Student: The target is bovine galectin-4 (LGALS4): MAFVPAPGYQPTYNPTLPYHNPIPGGLRVGMSVYIQGVASEHMKRFFVNFEVGQGQGADVAFHFNPRFDGWDKVVLNSKQNGSWGQEERKMSMPFRKGAAFELVFMVMTEHFKVVVNGTPFHEFKHRIPLQMVTHLHVDGDLMLQSINFIGGQPPSNQMPMPAQAYPMPMSAQAYPSPGQYYQQQSRLPTMEGPPAFNPPVPFNGRLQGGLIVRRTIIIKGYIPPTAKSFVINFKVGSSGDVALHINPRMTEGAVVRNSFLNGSWGSEERKVSYNPFGPGQFFDLSVRCGADRFKVYANGKHLFDFSHRLSAFQRVDLVEIHGDVTLSYVQI

The starting nanobody, numbered sequentially along its chain, is: QVQLQESGGGLVQPGGSLRLSCAASGFTFSSYWMSWVRQAPGKGLEVVSQISGRGGDTLYADSVKGRFTISRDNAKNTLYLQMNSLKPEDTAVYYCAVEYYAYGDHESAYDLRGPGTQVTVSS

Tutor: Every structure and binding outcome here is a prediction from a modelled interface, not a measurement.

Student: How does Gln50→Phe alter the way the binder recognises the target?

Tutor: Predicted recognition worsens sharply, so the parent sequence stays. Gln50, in the binder's CDR2, rests against target Trp71 and hydrogen-bonds to target Arg89. A phenylalanine side chain cannot make that bond, but the variant has no reliable bound arrangement, so the cause is uncertain.

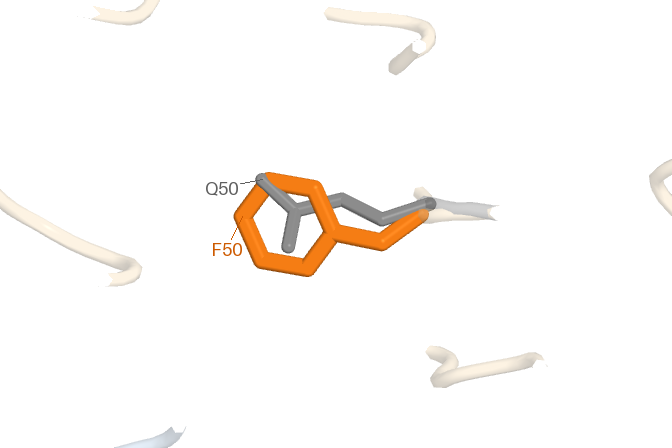
Gln50→Phe with the parent overlaid on the new pose, the old side chain gray and the new one orange; target residues, otherwise blue, are too distant to be drawn. The close-ups each come from a single predicted structure, whose polar contacts are dashed; the discussion ignores those that don't recur across predictions.

Student: Is the Tyr103→His variant better, worse or a tie?

Tutor: A predicted tie, and Tyr103 stays. This CDR3 tyrosine lies against target Phe47, Asp139 and Gly140 and hydrogen-bonds to Asp141. Histidine instead meets target Arg45, Phe47 and Gly140, bonding to the Gly140 backbone. With small contact changes elsewhere, one polar ring seems to substitute for the other.

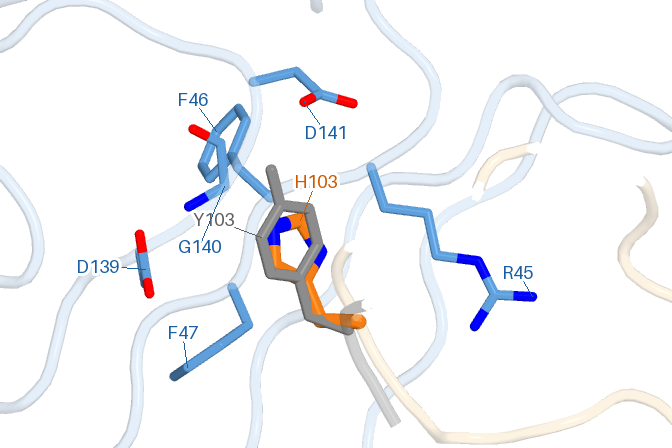
Tyr103→His with target Arg45, Phe47, Asp139, Gly140 and Asp141.

Student: Is Ala102→Gly better, worse or the same as the parent sequence for binding?

Tutor: Better in the prediction, and it is carried forward. Ala102 in CDR3 only grazes target Arg45, whereas glycine makes a backbone hydrogen bond to it. The binder's neighbouring Tyr100 also gains packing and a hydrogen bond with target Arg45, plus a backbone bond to target Arg67. Glycine's flexibility may let the loop settle against these arginines.

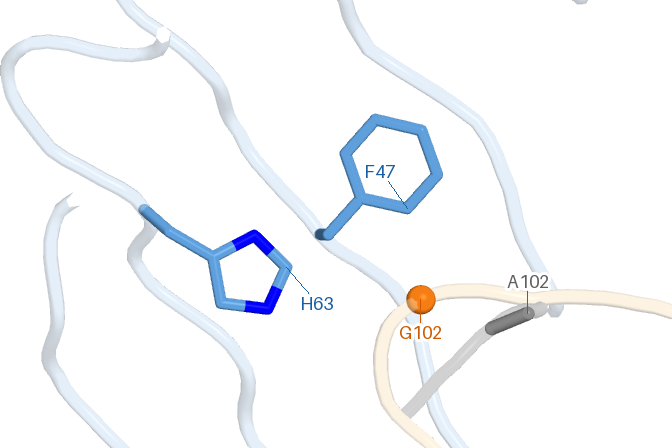
Ala102→Gly with target Phe47 and His63.

Student: Arg54→Tyr: good idea or bad idea for binding?

Tutor: Neither, really. Predicted binding holds steady, and Arg54 stays. This CDR2 arginine both touches and hydrogen-bonds to target Gln86, while tyrosine keeps only the packing. A bond from binder Tyr100 to target Asp69 also disappears, which suggests that neither bond is decisive.

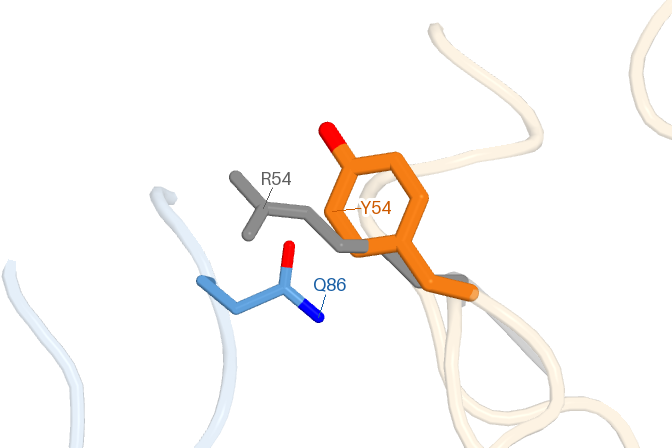
Arg54→Tyr beside target Gln86.

Student: If the Gln50→Tyr variant were made, would it lose grip on the target?

Tutor: No, its grip is expected to stay about the same, and the parent sequence is kept. Tyrosine gives up the hydrogen bond to target Arg89 but still meets Trp71 and adds Met91. In CDR1, binder Ser31 and Trp33 gain backbone bonds to target Gln86 and Glu87 respectively, which may compensate. A ring can evidently fit here, so bulk alone does not explain the phenylalanine result.

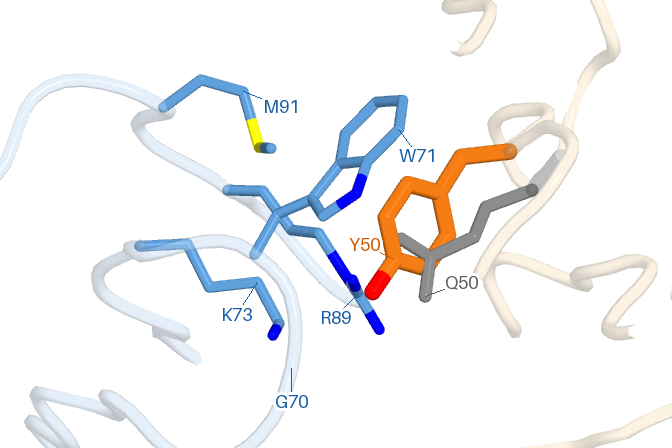
Gln50→Tyr with target Trp71, Lys73, Arg89 and Met91.

Student: Should Gln50→Trp/Tyr101→Asn be avoided?

Tutor: Yes, predicted binding drops steeply, and the pair is set aside. In the parent sequence, CDR3's Tyr101 nestles against target His63, Val75, Asn77 and Trp84 and hydrogen-bonds to Asn77 and Glu87. Asparagine is probably too small to fill that space, while tryptophan replaces the glutamine that bonds to target Arg89. No dependable complex emerges, and either mutation could be responsible.

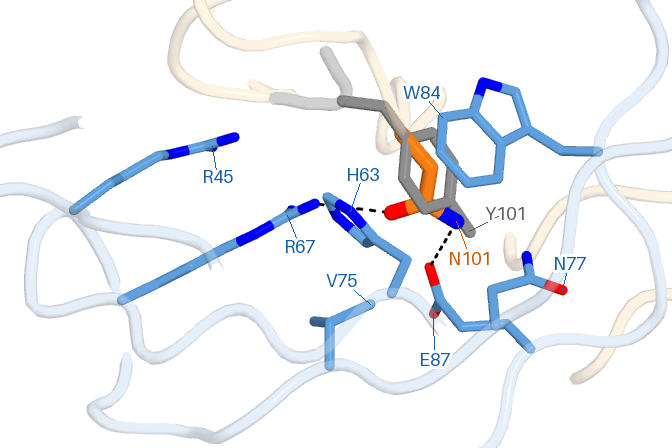
Tyr101→Asn with target His63, Val75, Asn77, Trp84 and Glu87.

Student: How does Trp33→Tyr/Gln50→Glu alter recognition?

Tutor: Predicted recognition improves, and this becomes the parent sequence. Tyr33 in CDR1 covers target Glu87 and Arg89, as tryptophan does. Binder Glu50 keeps the contact with target Trp71 and turns the hydrogen bond with Arg89 into a salt bridge. An acid shaped like glutamine plausibly suits that positive neighbour, though neither mutation is tested alone. The gain comes despite binder Glu99 now lying near the similarly charged target Asp69.

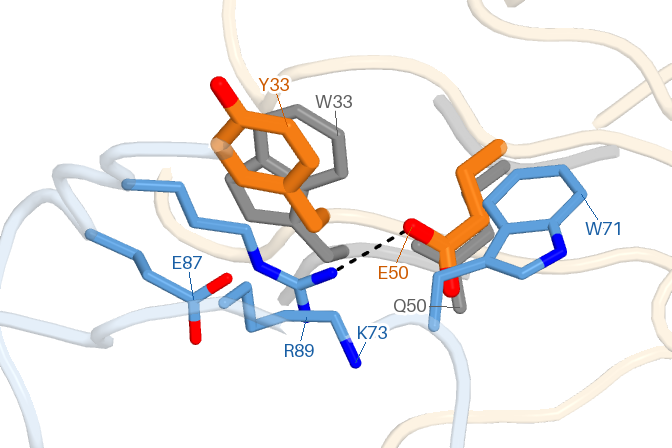
Trp33→Tyr/Gln50→Glu with target Trp71, Lys73, Glu87 and Arg89.

Student: How would you tag Tyr33→Lys/Ala109→Met: better, worse or tie?

Tutor: Worse, by a large predicted margin, so neither is kept. The binder loses the ring lying on target Glu87 and Arg89, and lysine could be repelled by that arginine. Methionine enlarges CDR3's Ala109, which sits against target Asp69. The variant cannot be placed on the target with confidence, so repulsion and crowding remain guesses.

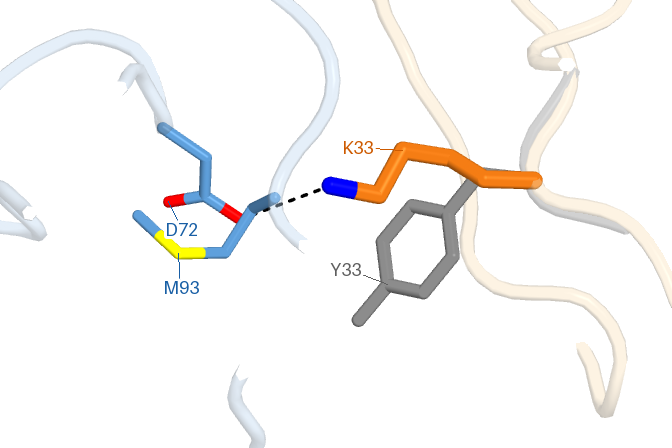
Tyr33→Lys with the parent overlaid on the new pose, showing target Asp72 and Met93.

Student: Is Tyr33→Asp/Leu59→Trp better, worse or the same as the parent sequence?

Tutor: Far worse in the prediction, and the parent sequence stands. Aspartate replaces the ring of binder Tyr33 with a negative charge that could repel target Glu87. Leu59 in CDR2 leans on target Trp71 and Met91, where tryptophan might fit poorly. Again there is no trustworthy pose, and the two effects cannot be separated.

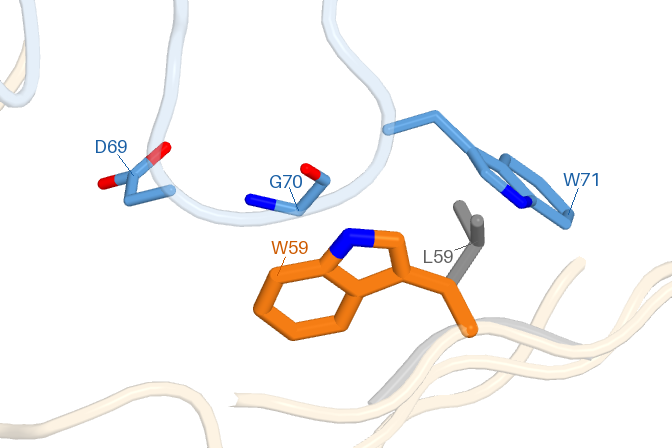
Leu59→Trp with the parent overlaid on the new pose, showing target Asp69, Gly70 and Trp71.

Student: Glu50→Tyr/Leu59→Ile/Tyr101→Leu: good idea or bad idea?

Tutor: Bad idea; computed binding falls a long way, and none is retained. Binder Tyr50 contacts target Trp71, Arg89 and Met91 and hydrogen-bonds to Lys73, but the salt bridge is gone. Binder Ile59 keeps leucine's partners. Binder Leu101 merely brushes the target, losing tyrosine's close packing and its bonds to target Asn77 and Glu87. The losses at positions 50 and 101 are the likeliest causes, and new hydrogen bonds elsewhere apparently cannot offset them.

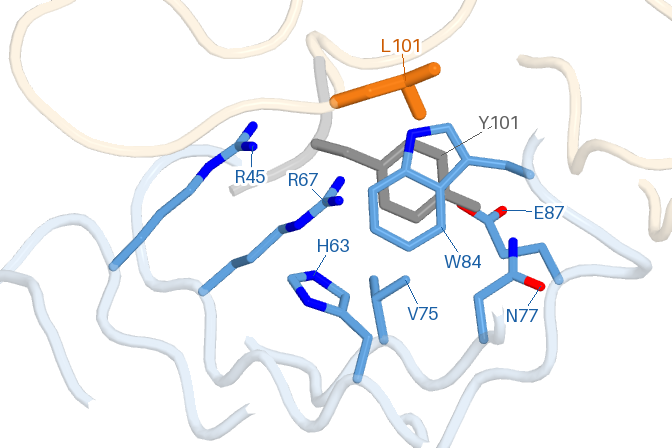
Tyr101→Leu with target His63, Val75, Asn77, Trp84 and Glu87.

Student: If Ser31→Tyr/Leu59→Tyr/Tyr100→Ser were made, would it lose grip?

Tutor: No, its grip is predicted to tighten slightly, making it the parent sequence. Tyr31 in CDR1 preserves serine's backbone bond with target Glu87, adds packing against Gly85 and Gln86, and gains a backbone bond to Gln86. Binder Tyr59 still meets target Trp71 and Met91. Binder Ser100 keeps a backbone bond to target Arg45 but loses the side-chain contacts there and the bond to Arg67. The extra CDR1 contact may outweigh those losses, though no single mutation can take the credit.

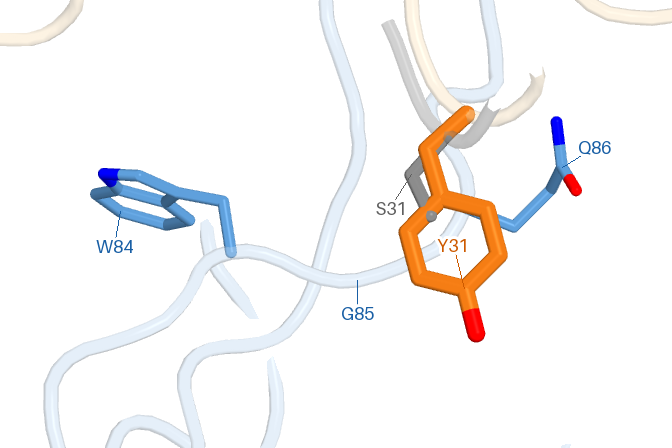
Ser31→Tyr with target Trp84, Gly85 and Gln86.

Student: Should Ser100→Gln be avoided?

Tutor: Not necessarily; it is predicted to be neutral, and Ser100 stays. Both residues bond to target Arg45 through their backbone, which probably explains why the swap matters little. Binder Tyr103 picks up contact with target Asp141, without evident benefit.

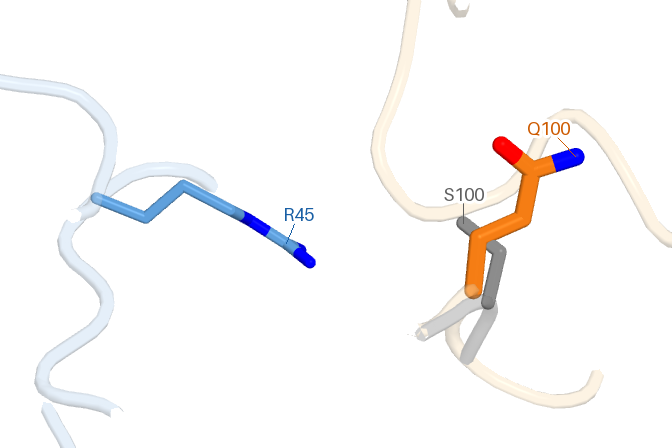
Ser100→Gln beside target Arg45.

Student: How does Glu99→Lys/His106→Trp alter recognition?

Tutor: Predicted recognition worsens greatly, so the parent sequence is unchanged. Glu99 in CDR3 forms salt bridges with target Arg67, Lys73 and Arg89, and lysine would bring a positive charge into that positive cluster. His106, in the same loop, hardly reaches target Lys44. Charge reversal is the natural suspect, but the variant has no credible pose, and the bulky tryptophan could contribute.

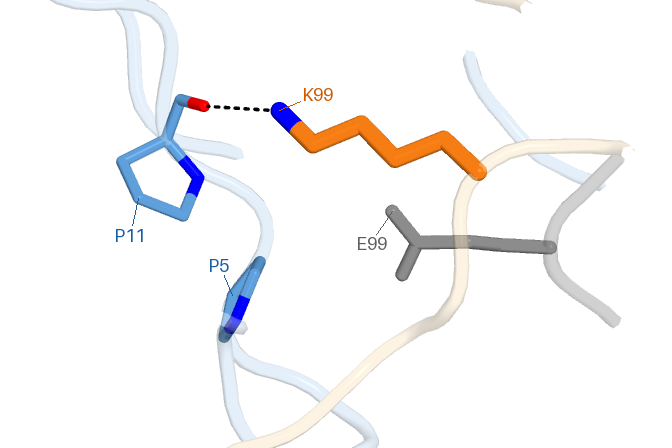
Glu99→Lys with the parent overlaid on the new pose, showing target Pro5 and Pro11.

Student: Which tag fits Ala109→Leu: better, worse or tie?

Tutor: A tie in the prediction, so Ala109 stays. Either side chain rests on target Asp69. Elsewhere, binder Glu50 gains a salt bridge with target Lys73, while binder Arg54 and Tyr110 lose their packing on target Gln86 and Gly70 respectively. There seems to be room for leucine, with gains and losses roughly cancelling.

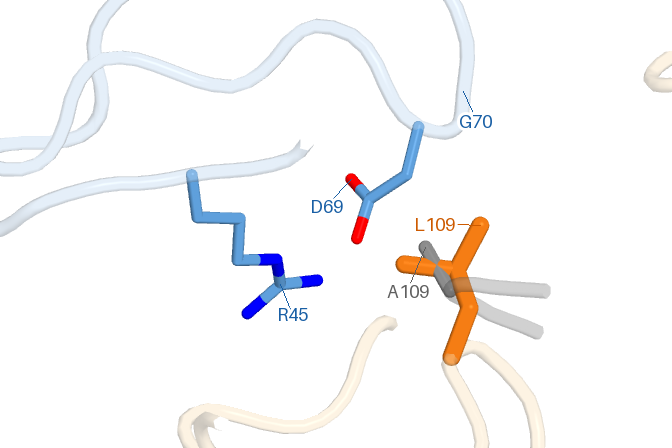
Ala109→Leu with target Arg45, Asp69 and Gly70.

Student: Which design comes out best overall?

Tutor: The one carrying Ser31→Tyr/Trp33→Tyr/Gln50→Glu/Leu59→Tyr/Tyr100→Ser/Ala102→Gly. It is predicted to bind far better than the start, with a confidently modelled interface. Its sequence is: QVQLQESGGGLVQPGGSLRLSCAASGFTFSYYYMSWVRQAPGKGLEVVSEISGRGGDTYYADSVKGRFTISRDNAKNTLYLQMNSLKPEDTAVYYCAVESYGYGDHESAYDLRGPGTQVTVSS

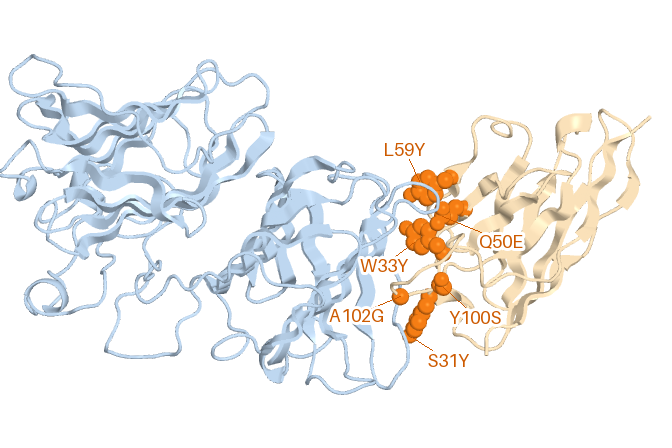
The whole final complex, with the target pale blue, the binder pale orange and side chains that differ from the start as orange spheres.

Student: What does this target want from a binder?

Tutor: The predictions favor acids facing its basic patch: binder Glu99 against target Arg67, Lys73 and Arg89, and binder Glu50 against target Arg89. They also favor binder Tyr101, whose ring fits by target His63, Val75 and Trp84 while its hydroxyl bonds to Asn77 and Glu87, followed by a glycine at 102 whose backbone reaches target Arg45.

Around that core, the favored binder has an aromatic ring at 33 over target Glu87 and Arg89, tyrosine at 31 along target Gly85 and Gln86, and leucine or tyrosine at 59 against target Trp71 and Met91. Binder positions 54, 100, 103 and 109 each tolerate the single swap tried.

The predictions argue against phenylalanine at binder position 50. They also caution against a positive charge at 99, a smaller nonaromatic residue at 101 and a charged residue at 33, although those warnings rest on variants with several mutations at once.